# Side-chain swaps in a minibinder against glutaredoxin

Our starting design was a minibinder of 69 residues, modelled with two helices lying against glutaredoxin. Every structure and every verdict on binding that follows came from calculation, and none from experiment.

The target: MSYEELFPKLDAFVESNKVVLFMKGDPEAPKCGFSKKVVEALKNEGVESFAHMNILANDTLREGVKKYSDWPTYPQLYVDGEFVGGCDIVLQMAEDGELHELLLEKGVITA

The starting binder: GPTAKQRAEFYIAAAKIAYIRAAKESPGGPPDEIQALSRAHFKEYYEEIRVMSADETRAYLARQEEKLQ

The predicted pose of the binder on its target:
């Protein structure tokens, strides 16, 4: 599968799910400490369920999502179809309360 | 102060600068080490820009990027 074939599928995926995490491993069994920390941050905010892709499953996916987001590392968080950031941005937003505010604004969680 | 959209764009720009800085500090180093350094650098930039106007943020990040030359 080419990147040109992949990108429309990624568009559909991030647009059809309120929260999407591209990560190493799965939420139940993360394969990287950074991926694990973002999963924990989402659960701490009350996001019990979210869509994900394990980018270790496919090299085209792993390299393609980096190009799609213009971002070199994993995890990568999307909310309401928009790229939010990787581990560093997401964890800092969680620490400062901005992740909570974003999730409320987008209707992912309730007060 | 900056809009939510501007803040999102600034965080992404700051994180990209932080990553480039980390990669230069550990050339060819392990990906996990570079990512940890990048997070520390991003936290530094985040604390500076969170109290700045949009114009101040643009100027600050431009200066951090110039330091990588």
């Amino acid at each position: 599968m080419s990147y040109e074939e992949l990108f429309p599928k990624l568009d559909a995926f991030v647009e059809s799910n309120k929260v999407v995490l591209f990560m190493k491993g799965d939420p139940e069994a993360p394969k990287c400490g950074f991926s694990k920390k973002v999963v924990e941050a989402l659960k701490n905010e009350g996001v019990e369920s979210f869509a994900h892709m394990n980018i270790l499953a496919n090299d085209t996916l792993r390299e393609g999502v980096k190009k799609y987001s213009d971002w070199p590392t994993y995890p990568q968080l999307y909310v309401d179809g928009e790229f939010v950031g990787g581990c560093d941005i997401v964890l800092q937003m969680a620490e400062d309360g901005e992740l909570h505010e974003l999730l409320l604004e987008k209707g992912v969680i309730t007060a | 102060g900056p809009t939510a959209k501007q803040r999102a764009e600034f965080y992404i720009a700051a994180a990209k600068i932080a990553y480039i800085r980390a990669a230069k500090e550990s050339p060819g180093g392990p990906p996990d080490e570079i990512q940890a350094l990048s997070r520390a650098h991003f936290k530094e930039y985040y604390e500076e820009i969170r109290v700045m106007s949009a114009d101040e943020t643009r100027a600050y990040l431009a200066r951090q990027e110039e330091k990588l030359q």

On the binder's first helix, Tyr11, Ile12 and Ala15 covered a hydrophobic patch formed by the target's Trp71, Phe83 and Ile89. On either side, binder Arg7 and Lys16 made salt bridges with target Glu98 and Asp70. On the second helix, Gln35 reached the target loop holding Thr73 and Tyr74, while binder Phe42, Lys43, Tyr46 and Arg50 followed the target's helix from Asp88 to Asp96.

## Trial 1: Ser38Tyr

We began with Ser38Tyr on the second helix, and computed binding went down. Serine had only grazed the target's Asp88, and the much larger tyrosine did no more than brush Asp88 and Trp71. The binder shifted, gaining contacts near its N-terminus while losing its packing against target Phe34 and Thr73. Making room for the ring may have cost more than those gains repaid.

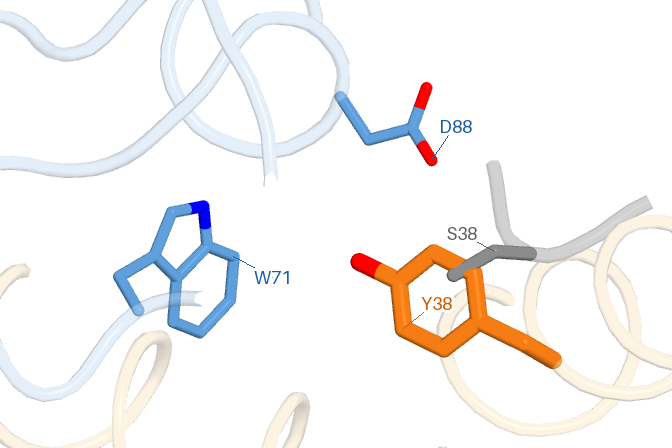
Ser38Tyr near target Trp71 and Asp88, with the old side chain in gray, the new one in orange and target residues in blue. Each close-up shows one of several predicted models, with close polar atoms joined by dashes; a bond that most other predictions lack is treated as absent in the text.

## Trial 2: Ile12Val and Lys16Phe

Together, Ile12Val and Lys16Phe on the first helix were computed to be highly unfavorable. Isoleucine had rested on target Trp71 and Phe83, and lysine had lain against Trp71 while pairing with Asp70. The variant could not be placed reliably. Less hydrophobic bulk and a missing charge were both plausible causes, and this trial could not separate them.

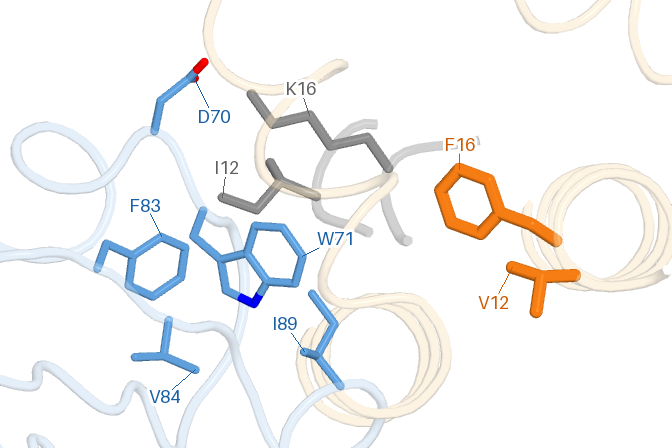
Ile12Val and Lys16Phe laid onto the earlier pose, with target Asp70, Trp71, Phe83, Val84 and Ile89.

## Trial 3: Ala15Val

With Ala15Val, computed binding went down sharply. This first-helix alanine had tucked its methyl group against the target's Trp71 and Ile89. Valine gave no trustworthy pose to inspect, but a reasonable inference is that its branched side chain needed more room than the site offered.

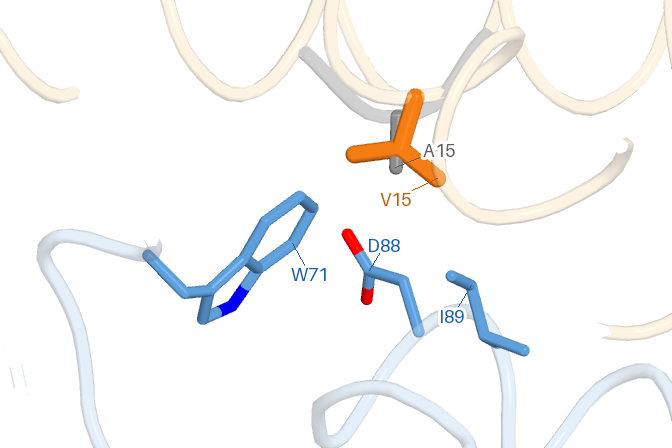
Ala15Val beside target Trp71, Asp88 and Ile89.

## Trial 4: Tyr46Arg

The second-helix swap Tyr46Arg was computed to be strongly unfavorable. Tyrosine had leaned on target Gln92 and Asp96 and hydrogen-bonded to Asp96 and Glu98. Arginine hydrogen-bonded to Gln92 and formed a salt bridge with Asp96, but missed Glu98. Among other rearrangements, binder Gln35 lost its hydrogen bond to the target's Tyr74 backbone, and binder Lys43 its bridge to target Glu95. Matching the local charge apparently did not cover those losses.

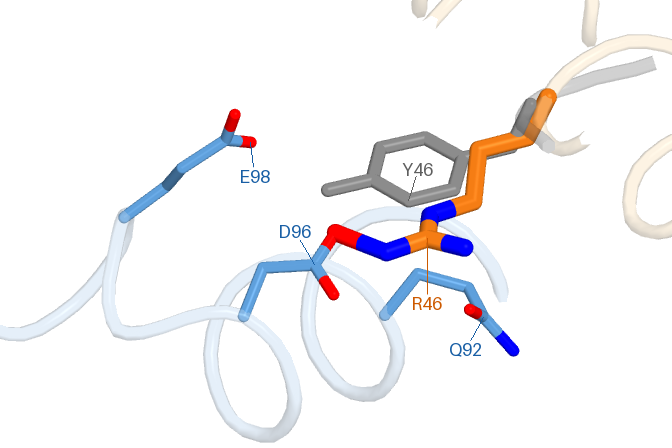
Tyr46Arg with target Gln92, Asp96 and Glu98.

## Trial 5: Ser38His

Ser38His sent computed binding far down. Like serine, histidine made only glancing contact with target Asp88. The first helix gained contacts with target Glu82 and Val84, but binder Tyr19 and Gln35 came off target Thr73, and the bond to the Tyr74 backbone disappeared. Both rings tried at position 38 thus seemed to disturb the hold on the same loop.

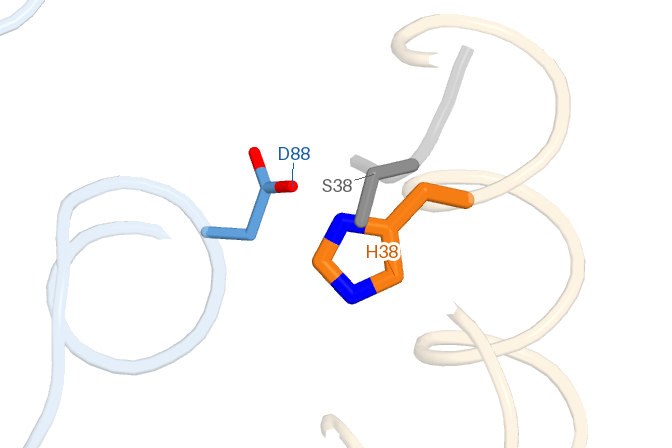
Ser38His next to target Asp88.

## Trial 6: Gln35Pro and Arg50His

Computed binding went down steeply when Gln35Pro and Arg50His entered the second helix together. Glutamine had nestled against target Phe34 and Thr73 and bonded to the Tyr74 backbone; proline kept no lasting contact, and may also have distorted the helix. Histidine reduced the salt bridge with target Asp96 to a faint touch. Either swap could have contributed, and the starting design remained the best design so far.

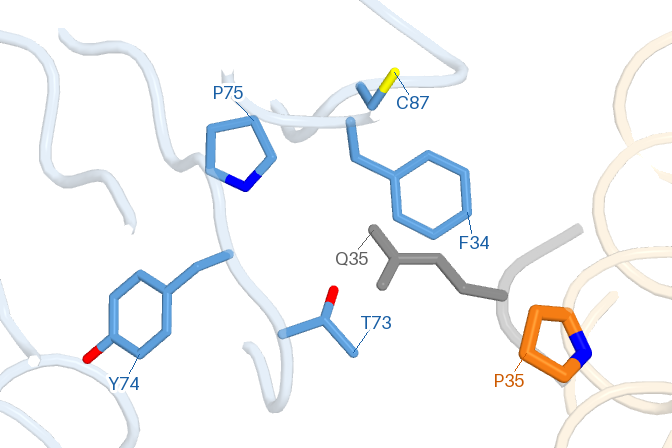
Gln35Pro among target Phe34, Thr73, Tyr74, Pro75 and Cys87.

## Trial 7: Pro31Glu

With Pro31Glu, early in the second helix, computed binding went up. Proline had made no consistent contact, whereas glutamate formed salt bridges with the target's Lys24 and Arg62. Reaching this basic patch probably outweighed the loss of packing between binder Tyr46 and target Asp96. The swap was carried forward.

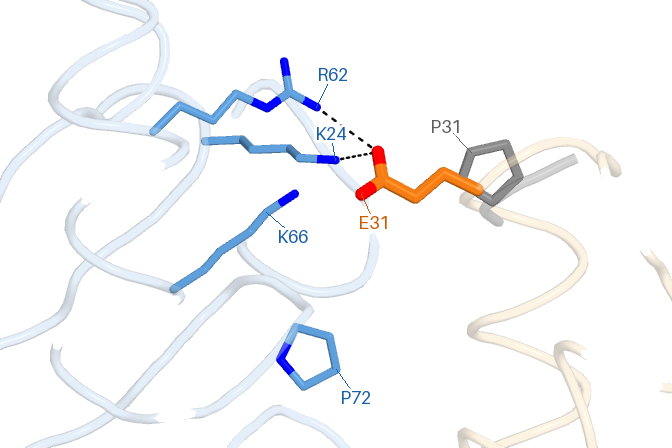
Pro31Glu with target Lys24, Arg62, Lys66 and Pro72.

## Trial 8: Gln35Phe

On that new background, Gln35Phe was computed to be very unfavorable. Phenylalanine still lay against target Phe34 and Thr73, but its ring could not replace the amide's hydrogen bond to the Tyr74 backbone. Binder Glu31 also lost its bridge to target Arg62. Packing alone seemed insufficient at this position.

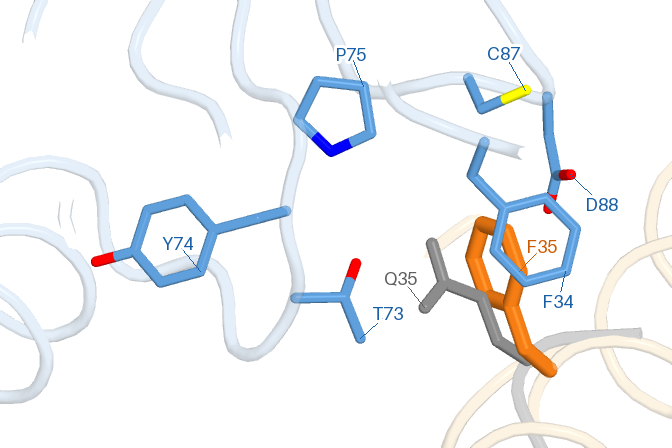
Gln35Phe with target residues including Phe34, Thr73 and Tyr74.

## Trial 9: Glu31Lys

Reversing a charge with Glu31Lys drove computed binding down by a wide margin. The bridges to target Lys24 and Arg62 vanished, and lysine found no stable partner, as we might expect of a positive side chain facing a positive patch. Despite some gains elsewhere, binder Tyr19 also left target Pro72 and Thr73. Glu31 stayed.

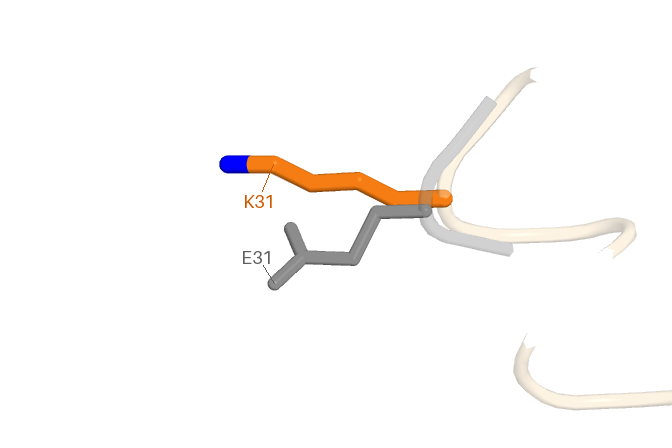
Glu31Lys with the old binder laid onto the new pose and no target residue near enough to draw.

## Trial 10: Ala15Ser

Back on the first helix, Ala15Ser was computed to be favorable. Serine preserved alanine's packing against target Trp71 and Ile89 and added a hydrogen bond to Asp88. Its hydroxyl apparently supplied a partner for the carboxylate while demanding little extra space. Ser15 joined Glu31 in the best design so far.

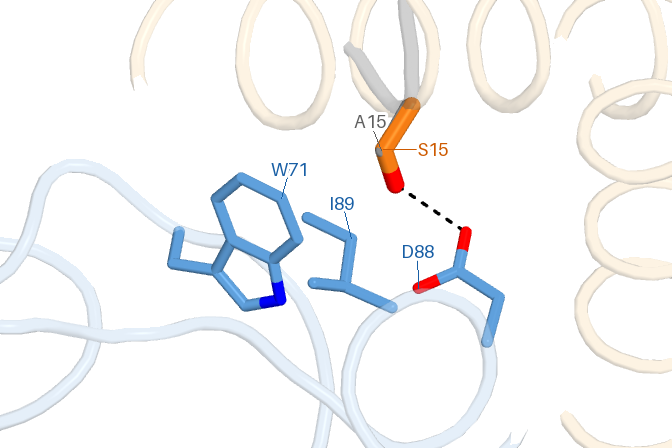
Ala15Ser beside target Trp71, Asp88 and Ile89.

## Trial 11: Tyr19Phe

Tyr19Phe, one turn farther along, left computed binding about the same. Both rings rested on the target's Pro72 and Thr73, suggesting that the aromatic surface did the work and the hydroxyl added little. With no clear gain, tyrosine was retained.

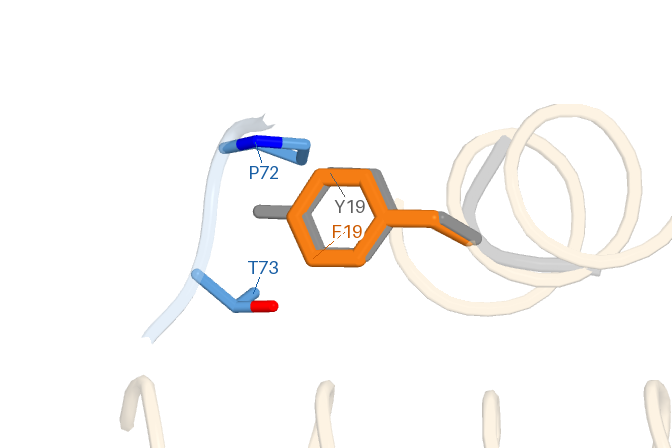
Tyr19Phe against target Pro72 and Thr73.

## Trial 12: Arg39Asp and Tyr46His

Computed binding went up with the second-helix pair Arg39Asp and Tyr46His. Arginine had touched target Asp88 while sitting near the positive Lys37. Aspartate removed that like-charge pairing but created another with Asp88, which it still touched. Histidine preserved tyrosine's packing on target Gln92 and its hydrogen bond to Asp96. These contacts did not clearly explain the gain, and neither swap could be credited alone. Both were carried forward.

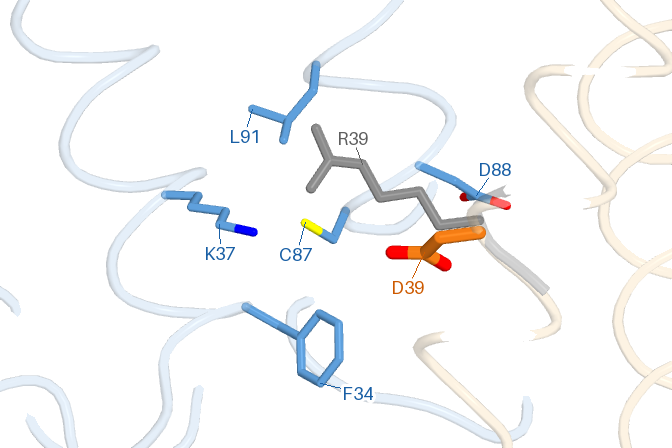
Arg39Asp among target Phe34, Lys37, Cys87, Asp88 and Leu91.

## Trial 13: Asp39Pro

Asp39Pro was computed to be markedly unfavorable. Contact with target Asp88 dwindled, and binder Lys43, a turn away, lost its bridge to target Glu95. Proline lacks the backbone hydrogen that helps hold a helix together, so local distortion may have outweighed any relief from removing a like charge.

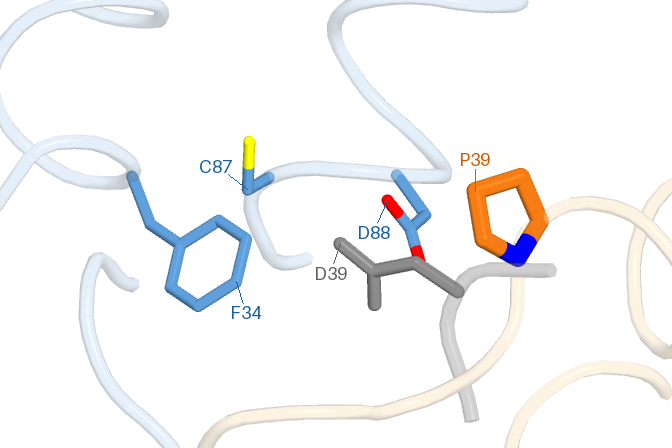
Asp39Pro near target Phe34, Cys87 and Asp88.

## Trial 14: Ser15Asn

After Ser15Asn, computed binding went down a long way. Asparagine kept serine's contacts with target Trp71 and Ile89, and even its hydrogen bond to Asp88, so the local contacts offered no explanation. Binder Lys43 did lose its bridge to target Glu95, perhaps because the larger side chain altered how closely the surfaces fitted.

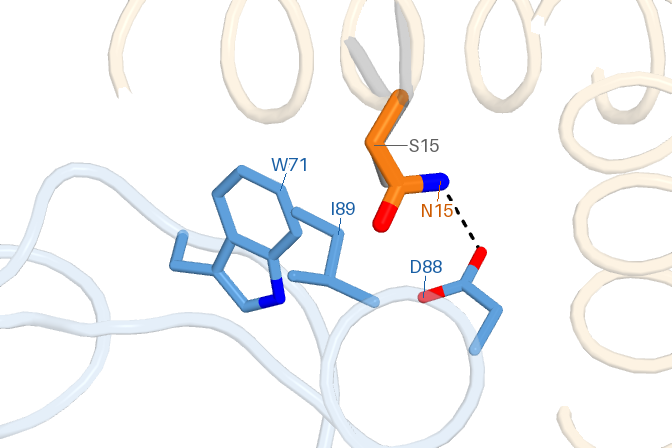
Ser15Asn beside target Trp71, Asp88 and Ile89.

## Trial 15: Phe42Tyr

The swap Phe42Tyr was computed to be roughly neutral. From the second helix, either ring covered the target's Asp88, Ile89 and Gln92. The added hydroxyl found no hydrogen bond on the target, and the bridge from binder Lys43 to target Glu95 dropped out, which suggested that losing this bridge need not be costly in itself. Phenylalanine stayed.

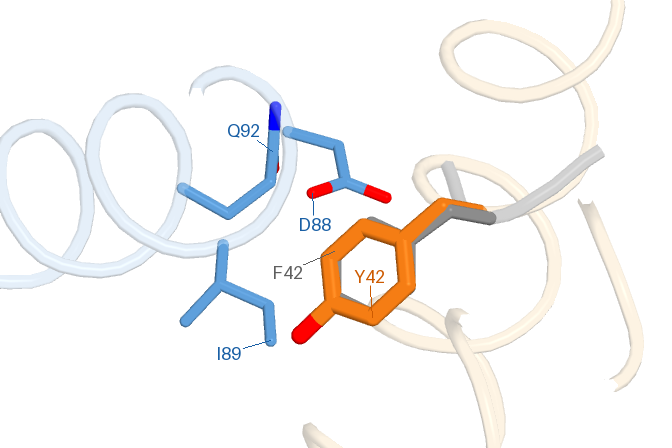
Phe42Tyr against target Asp88, Ile89 and Gln92.

## Trial 16: Ser15Phe and Lys43Glu

Combining Ser15Phe with Lys43Glu took computed binding sharply down. Phenylalanine touched target Trp71, Pro72 and Asp88, but gave up Ile89 and the hydrogen bond, while binder Ile12 came off target Phe83. Glutamate at position 43 could not pair with target Glu95 and found no other steady partner. Crowding on one helix and repulsion on the other were both possible causes.

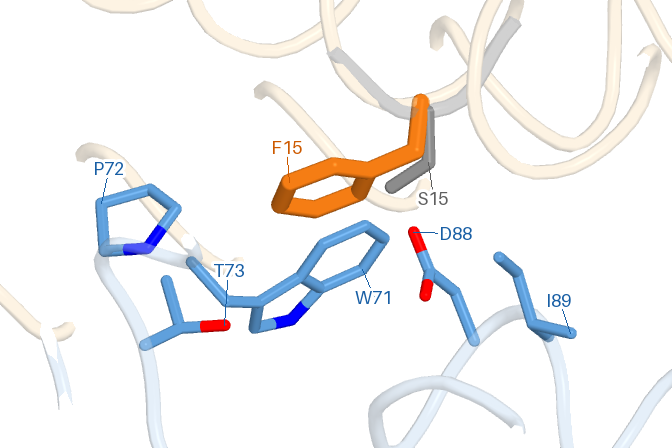
Ser15Phe among target Trp71, Pro72, Thr73, Asp88 and Ile89.

## Trial 17: Ser15Lys

Ser15Lys was computed to be strongly unfavorable. Lysine stayed on target Trp71 and formed a salt bridge with Asp88, but left Ile89. The binder moved, gaining contacts near its N-terminus as its Tyr19 lost target Pro72 and Thr73 and its Glu31 lost target Lys24. The long side chain seemed to fit only by displacing other parts of the interface.

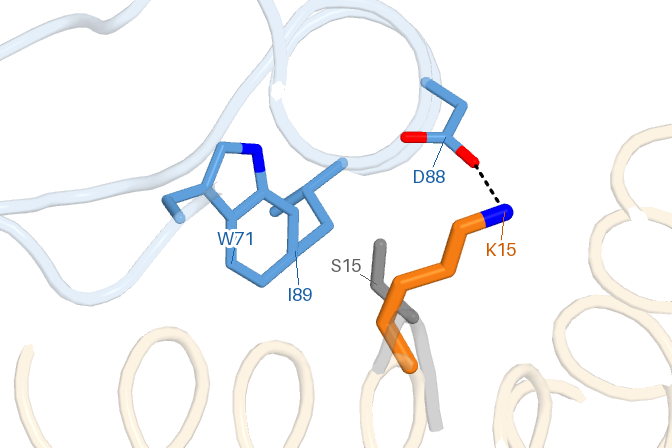
Ser15Lys beside target Trp71, Asp88 and Ile89.

## The design with Ala15Ser, Pro31Glu, Arg39Asp and Tyr46His

The best design overall came from trial 12 and carried these four swaps. Its computed binding was far above that of the start, and its interface was predicted with confidence.

Its sequence: GPTAKQRAEFYIAASKIAYIRAAKESPGGPEDEIQALSDAHFKEYHEEIRVMSADETRAYLARQEEKLQ

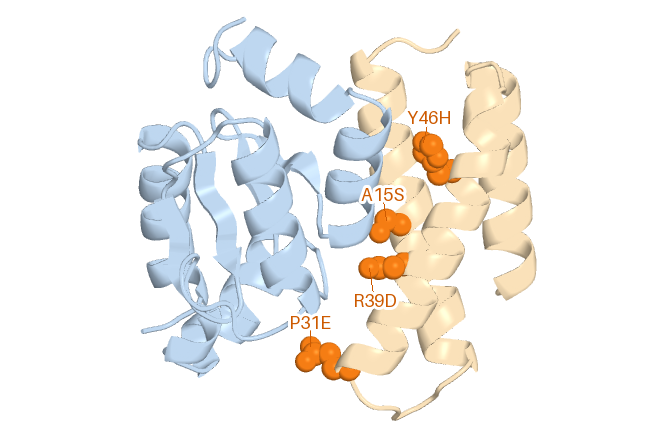
The whole final complex, with the target in pale blue, the binder in pale orange and side chains that differ from the start as orange spheres.

So what did this target want from a binder? On the first helix, the predictions favored a small hydrogen-bond donor at position 15, where serine reached target Asp88, and an aromatic ring at 19, either tyrosine or phenylalanine. Around them, binder Tyr11 and Ile12 covered the hydrophobic patch while Arg7 and Lys16 paired with target acids, although none of those four was tested alone.

On the second helix, the predictions favored glutamate at 31, which in the final model bridged target Lys24, Arg62 and Lys66, glutamine at 35 for its bond to the target backbone, and an aromatic ring at 42. Binder Asp39 and His46 were favored as a pair, with Lys43 between them facing target Glu95.

The predictions argued against larger side chains at binder position 15, rings at 38, lysine at 31, arginine at 46, and proline at 39 and possibly 35. Across the series, a new polar contact tended to raise predicted binding when it left the rest of the fit largely intact, especially the hold on the target loop from Trp71 to Tyr74.